# Editing a minibinder against a Fabeae helical-domain protein

The target was a bifunctional inhibitor/plant lipid transfer protein/seed storage helical domain-containing protein from Fabeae. Its site was mostly helical, spanning a hydrophobic N-terminal stretch and a more mixed surface further along the chain.

Target sequence: MKNLSMILTFLVLFLLSMEKVHGFDCGAAETSLLSCKPFLIGQDNKPPTSCCLGVRFIESSAPTVEERRAACECLKRLANQISNFRDDLAASLPELCGVHLGYTISRHMDCNNIP

Starting binder, 63 residues: NKAIRALEEVLFEATWPFTLRRFEERYNGKLSPEEKAQLRPIYRIKFDGMARDTREAAAALAQ

Predicted starting complex, target first:
């Protein structure tokens, strides 16, 4: 039965891929940081709690060096898409939220040289 | 395929509590209901992307 074979194949592939659902995803990262934008462009004077939860989500979804590099590249790309983005405010964001990312958020960060 | 999509929803609901538990373990703290509500659509995005990639891979193998 064609449908049964596809269901079984899907289940096998899904189970083999389960670790990816907990890894880094740039689309999810963008959504998690939506509330950070007014702070990052200087319209708010501090990040809201929803923004800080997003920063924690990104830290928690990138436990390996490879995933942190992917997060760094994603954040650099997203920062470059934001008009009036303030690198100085972005650099302060992890500390303001009590999160240690291991790299500085900016439009010009070097993602190949992070711990 | 309706059967695969129904399975995806079951898998989303089954995996959500484990994803929350892993997140809380990293922070050594419990999330409020409001924080959980904020994270659920973010997890939906990650899950849907993986499920789509899995469907495409499964379809390619079936040819």
């Amino acid at each position: 039965m064609k449908n049964l074979s596809m269901i079984l194949t899907f289940l096998v592939l899904f189970l083999l891929s389960m670790e990816k659902v907990h890894g880094f995803d740039c689309g999810a990262a963008e959504t998690s940081l939506l509330s950070c934008k007014p702070f990052l462009i200087g319209q708010d004077n501090k990040p809201p709690t929803s923004c800080c939860l997003g920063v924690r989500f990104i830290e928690s979804s990138a436990p390996t060096v490879e995933e942190r590099r992917a997060a760094c590249e994603c954040l650099k790309r997203l920062a470059n898409q934001i008009s009036n983005f303030r690198d100085d405010l972005a650099a302060s964001l992890p500390e303001l939220c009590g999160v240690h990312l291991g790299y500085t958020i900016s439009r010009h960060m070097d993602c190949n040289n992070i711990p | 395929n309706k059967a695969i999509r129904a399975l995806e929803e079951v898998l989303f609901e089954a995996t959500w509590p484990f994803t929350l538990r892993r997140f809380e373990e990293r922070y050594n703290g419990k999330l409020s209901p409001e924080e959980k509500a904020q994270l659920r659509p973010i997890y939906r995005i990650k899950f849907d992307g993986m499920a789509r990639d899995t469907r495409e891979a499964a379809a390619a193998l079936a040819q």

All structures and effects on binding were computed, not measured. Each mutant was made from the best design so far, called the reference, and compared with it. Residues belong to the binder unless labelled as the target's.

## Mutant 1: R to K at position 5

R5, in helix 1, had no assignable partner, because the starting binder could not be placed reliably on the target. Predicted affinity showed no real departure from the reference. Swapping one positive side chain for another left the placement unresolved, and the edit was dropped.

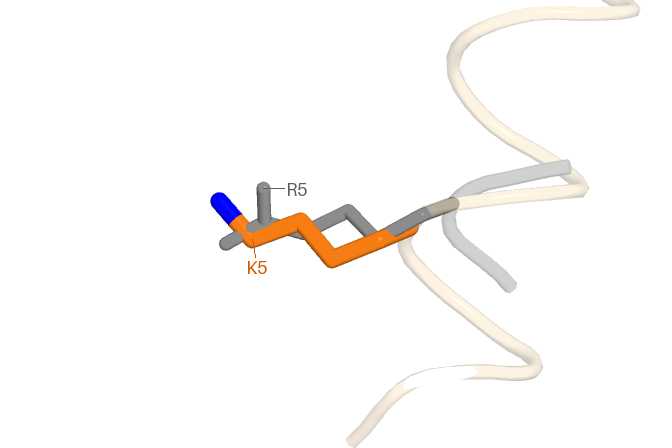
R to K at position 5, old side chain gray and new orange, with no target residue (otherwise blue) near enough to draw. In every panel, a dashed line is a polar contact in that particular model; a bond that most other predictions lack is treated as absent in the text.

## Mutant 2: I to P at position 42

I42, in helix 2, likewise had no defined contacts. Modelled recognition of the target was poorer, so isoleucine stayed. The mutant also lacked a reliable pose, leaving no contacts to explain the result.

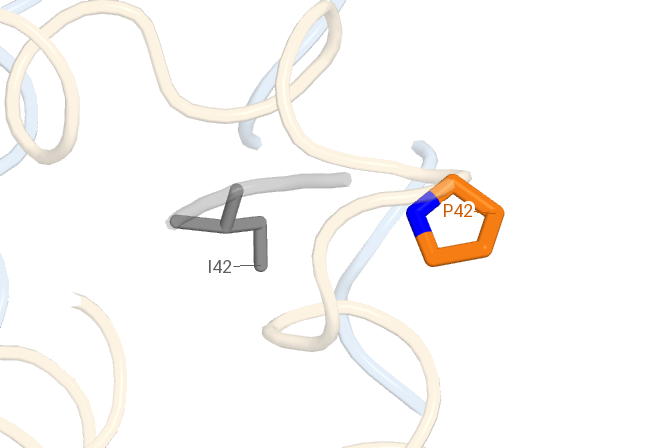
I to P at position 42, with the old binder laid onto the new pose and no target residue nearby.

## Mutant 3: A to L at position 58

A58 lay late in helix 2, with no known partner. Carrying leucine, the design was predicted to bind more strongly and became the reference. It now had a defined pose, with L58 against target T9. The larger nonpolar side chain probably helped anchor it on the target's N-terminal helix.

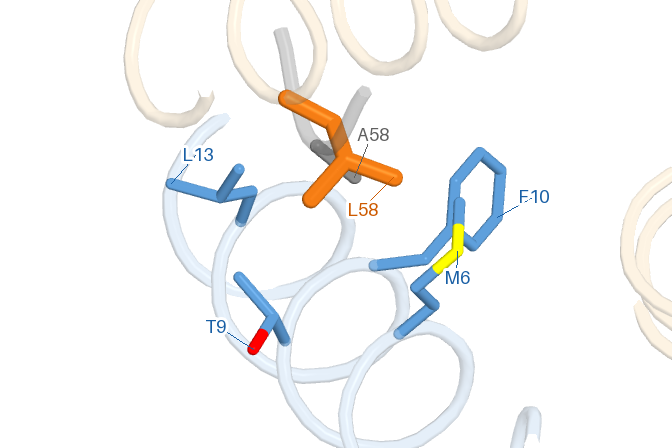
A to L at position 58, with target M6, T9, F10 and L13.

## Mutant 4: I to L at position 4, T to K at 19, K to Q at 46

In helix 1, I4 rested on target I7 and F10, while T19 had no lasting contact. In helix 2, K46 grazed target D25, A28 and S61. Predicted binding improved, and all three edits were kept.

L4 met target M6 and F10, K19 lay against target F57, and both K19 and Q46 hydrogen-bonded to target S61. Elsewhere, Y27 gained a bond to the backbone of target S60, and I42 reached target A28. Lysine's hydrocarbon stem and polar tip may suit neighbouring aromatic and hydroxyl groups, but no edit was tested alone.

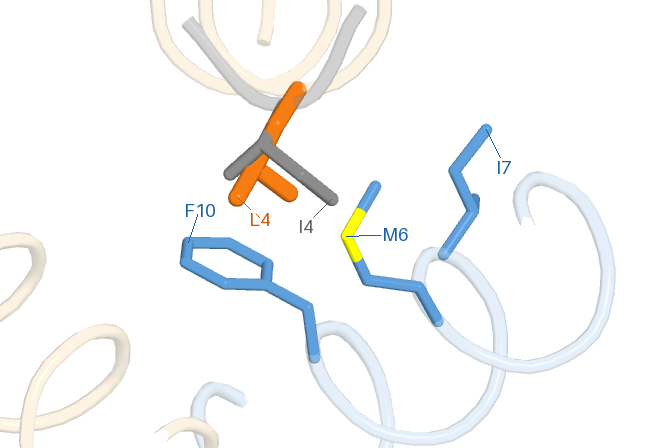
I to L at position 4, with target M6, I7 and F10.

## Mutant 5: Y to L at position 27, R to K at 52, T to R at 54, R to L at 55

Y27, in helix 1, packed and hydrogen-bonded with target R56, E59 and S60. In helix 2, R52 brushed target D25, T54 sat against target F10, L13 and F14, and R55 touched target F10. Predicted affinity declined, and the reference stood.

The pose shifted. L27 kept only target R56, and the other three edited residues lost steady contact, although F23 gained target S60. Losing tyrosine's hydrogen bonds or pushing arginine into a hydrophobic patch could each have contributed.

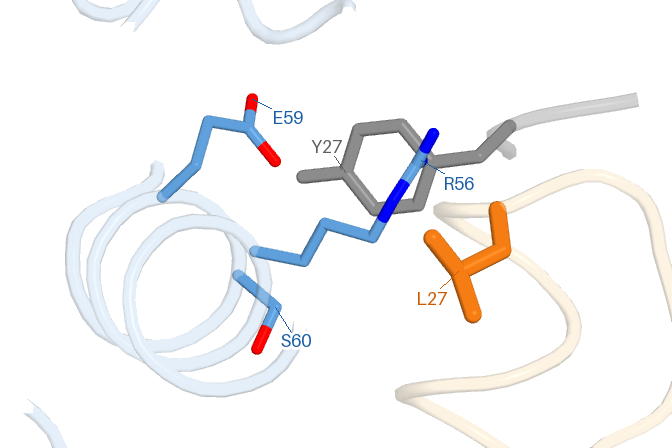
Y to L at position 27, with target R56, E59 and S60.

## Mutant 6: N to T at position 1, Q to H at 38, L to Q at 58

The terminal N1 hydrogen-bonded to target N3 and touched target M6. Q38, in helix 2, bonded to the backbone of target S50, and L58 contacted target M6 and T9. Modelled recognition was poorer, and the edits were discarded.

T1 and H38 kept their packing but lost those hydrogen bonds. Q58 bonded to the backbone of target M6 and lay among target T9, F10 and L13. The lost bonds, or burial of a polar amide, may have outweighed the new contacts.

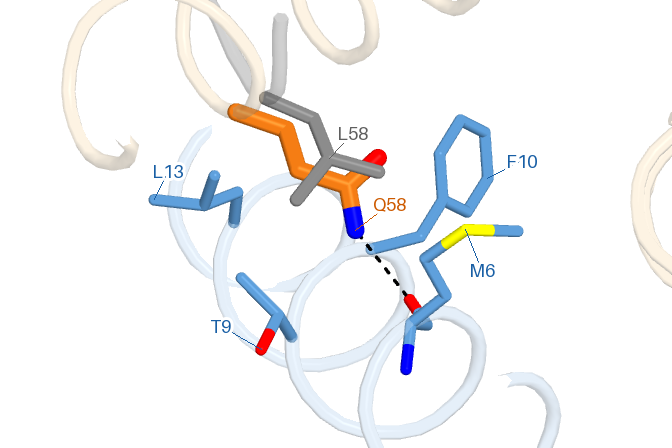
L to Q at position 58, with target M6, T9, F10 and L13.

## Mutant 7: A to E at position 3, L to V at 4, L to I at 11, L to Y at 39

A3 skimmed target I7, L4 touched target M6 and F10, L11 met target L11 and F14, and L39 met target L53 and F57. This mutant was predicted to be a far weaker binder and was set aside.

No dependable pose remained. Beta-branched valine and isoleucine may have disturbed helix 1, or tyrosine may have crowded the helix 2 interface; the causes could not be separated.

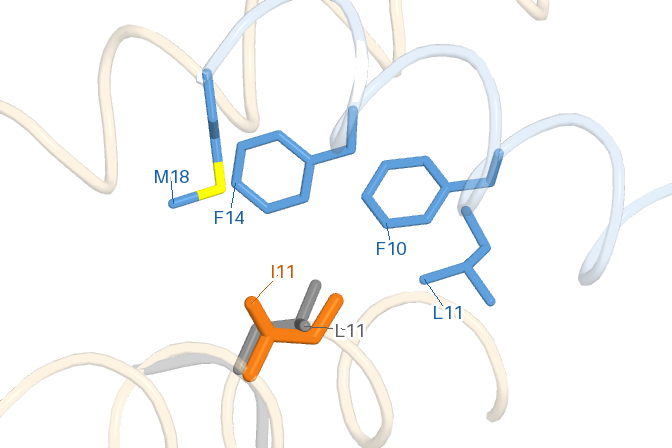
L to I at position 11, with target F10, L11, F14 and M18.

## Mutant 8: R to K at position 22, M to Y at 50, T to V at 54

R22 had no steady partner, M50 lay on target F14, and T54 on target F10, L13 and F14. Predicted binding was essentially unaffected, so the reference stayed.

K22 remained free, Y50 only grazed target F14, and V54 kept threonine's partners, probably because the two have similar shapes.

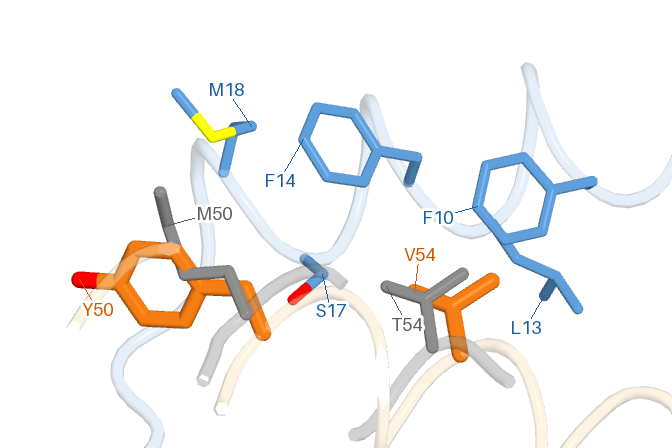
T to V at position 54 and M to Y at 50, with target F10, L13, F14, S17 and M18.

## Mutant 9: I to P at position 42

I42 now nestled against target A28, T31, S32 and F57. Predicted affinity improved greatly, making this mutant the reference.

P42 touched the same four residues, while N1 lost its bond to target N3 and K19 left target F57, so the contacts did not explain the gain. Proline's compact ring or its effect on helix shape may have suited this pose. The same edit had hurt in mutant 2, suggesting that its value depended on the edits kept since.

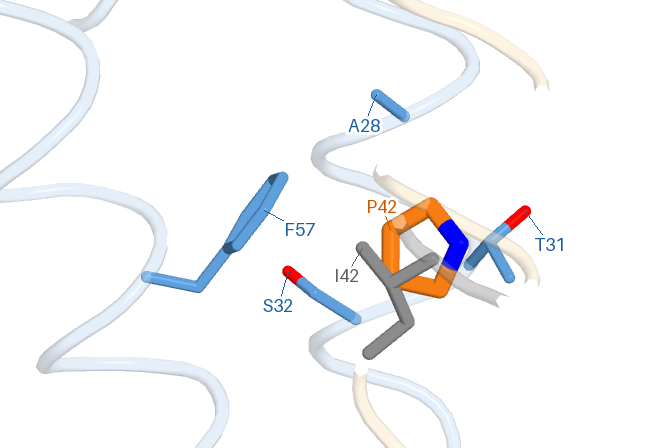
I to P at position 42, with target A28, T31, S32 and F57.

## Mutant 10: L to F at position 4, Y to W at 27, E to I at 35, L to W at 61

L4 touched target F10, and Y27 bonded with target R56, E59 and S60. In helix 2, E35 met target L53 and L61 met target L13. Modelled recognition was far poorer, and nothing was kept.

The binder could no longer be placed with confidence. Added aromatic bulk may have crowded the interface, though no single edit could be blamed.

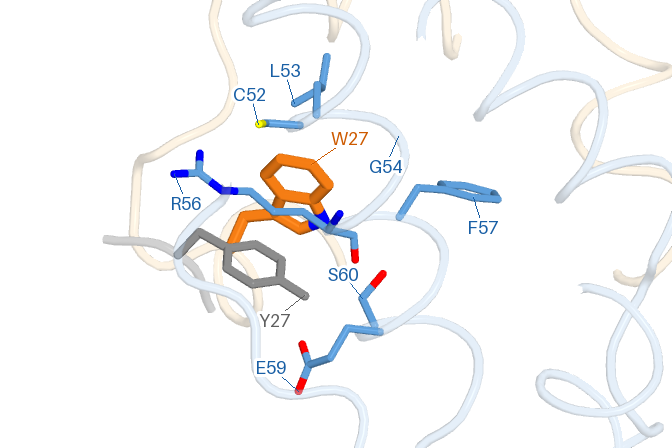
Y to W at position 27, laid onto the reference pose, with target residues including R56, E59 and S60.

## Mutant 11: G to E at position 29

G29 sat in the loop between the helices, without steady target contact. With glutamate there, the binder was expected to be far weaker, and glycine stayed.

E29 formed a salt bridge with target R56, but in a different pose. Glycine allows backbone angles that other residues disfavor, and the loop may have needed them.

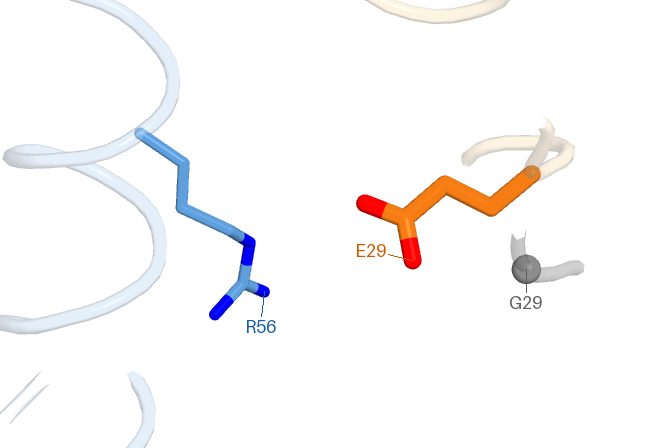
G to E at position 29, with target R56.

## Mutant 12: M to R at position 50

M50 lightly touched target F14 and H22. Predicted binding suffered severely, and the edit was rejected.

No reliable pose was found. Since tyrosine had been tolerated in mutant 8, charge beside the hydrophobic helix seemed a likelier cause than size.

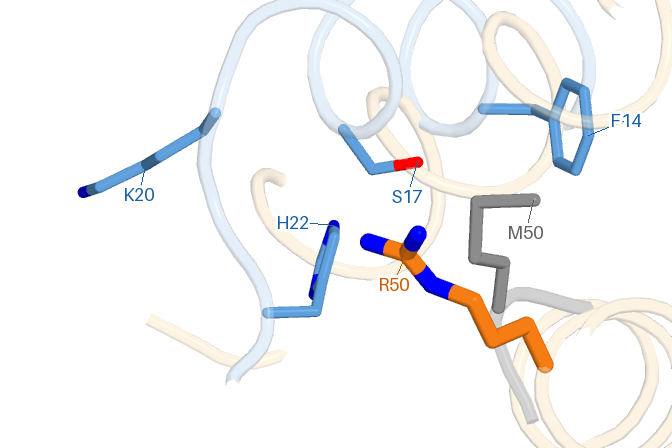
M to R at position 50, laid onto the reference pose, with target F14, S17, K20 and H22.

## Mutant 13: R to P at position 21, G to E at 29, G to A at 49

R21 in helix 1, G29 in the loop and G49 in helix 2 all lacked lasting target contacts. Predicted affinity fell steeply, leaving the reference unchanged.

The placement became uncertain. E29 had been damaging alone, and proline may also have disrupted helix 1; the effect of A49 was unknown.

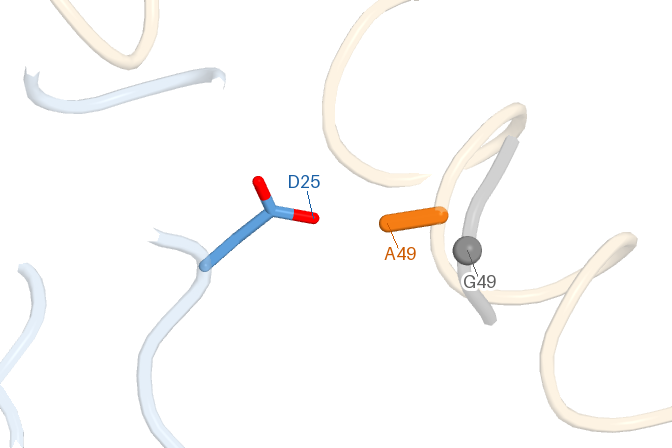
G to A at position 49, laid onto the reference pose, with target D25.

## Mutant 14: G to E at position 29, M to L at 50, A to Q at 62

Of these residues, only M50 reached the target, brushing its F14 and H22. Computed recognition was much poorer, and the edits were dropped.

Again there was no trustworthy pose. E29 could have accounted for the decline, so little could be inferred about L50 or Q62.

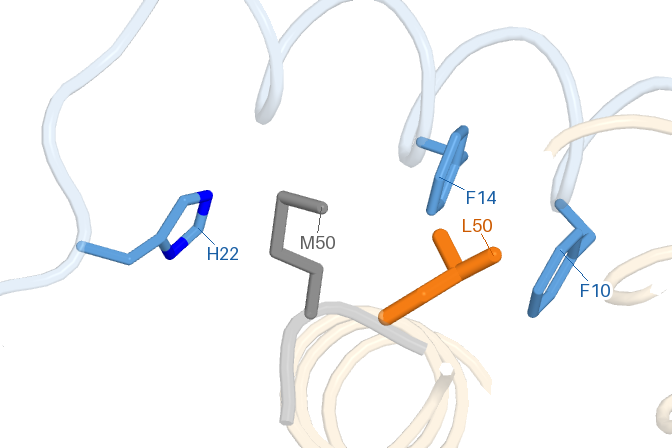
M to L at position 50, laid onto the reference pose, with target F10, F14 and H22.

## Mutant 15: K to E at position 2

K2, at the start of helix 1, had no steady partner. The mutant was predicted to bind about as well as the reference, which was retained. E2 also stayed off the target, probably explaining why charge reversal mattered little.

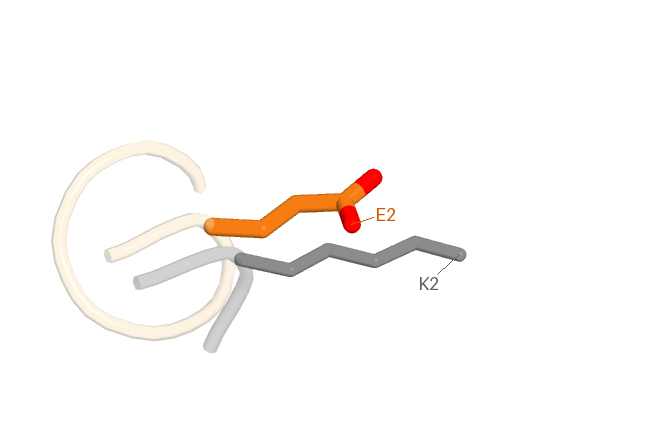
K to E at position 2, with no target residue near enough to draw.

## Mutant 16: P to E at position 17, Y to W at 27, L to A at 61, A to Q at 62

P17, in helix 1, and A62 made no steady contacts. Y27 bonded with target R56, E59 and S60, and L61 touched target L13. Predicted binding improved, and all four edits were kept.

W27 lay against target R56, E59 and V99 and hydrogen-bonded to target S60. E17 and A61 were free, and Q62 grazed target M6. K19 regained target F57 and bonded to the backbone of target S60, while Q46 lost its bond to target S61. The broad indole ring or removal of a helical proline may have helped, but neither was isolated, and W27 had also appeared in the much poorer mutant 10.

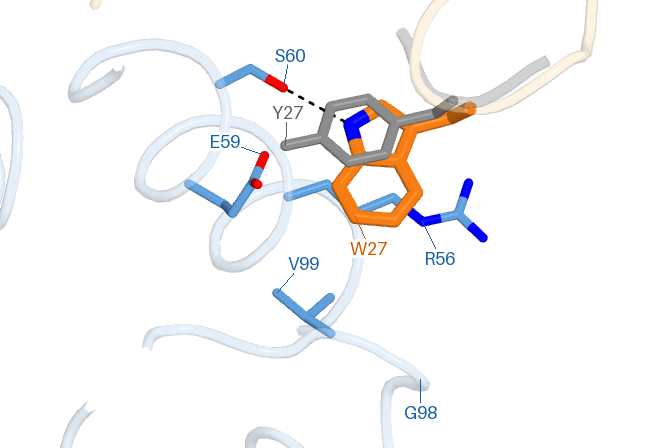
Y to W at position 27, with target R56, E59, S60, G98 and V99.

## The final design

Mutant 16 was the best overall, predicted to bind far better than the start. It also carried the edits of mutants 3, 4 and 9.

Final sequence: NKALRALEEVLFEATWEFKLRRFEERWNGKLSPEEKAQLRPPYRIQFDGMARDTREALAAAQQ

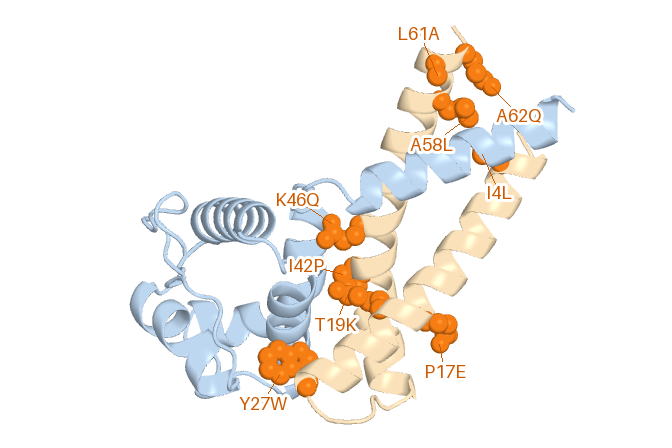
The final complex, target pale blue and binder pale orange, with side chains changed from the start as orange spheres.

## What the predictions favored

The predictions favored largely nonpolar cover for the target's N-terminal helix, especially its F10 and F14, supplied by L4, L7, L11, F47, M50, T54 and L58. Around target A28, L53 and F57, they favored packing by F23, L39, Y43 and a compact P42. Only L58 and P42 were shown to help individually, and proline only once earlier edits were in place.

At the polar edge, the favored designs had a hydrogen-bonding aromatic at position 27 and hydrogen bonds from K19, Q38 and Q46. The final one also paired R26 with target E59.

The predictions argued against glutamate in place of the loop's G29 and arginine at position 50. Less certainly, because edits came together, they disfavored charge at 54, a polar residue at 58 and several bulky additions at once.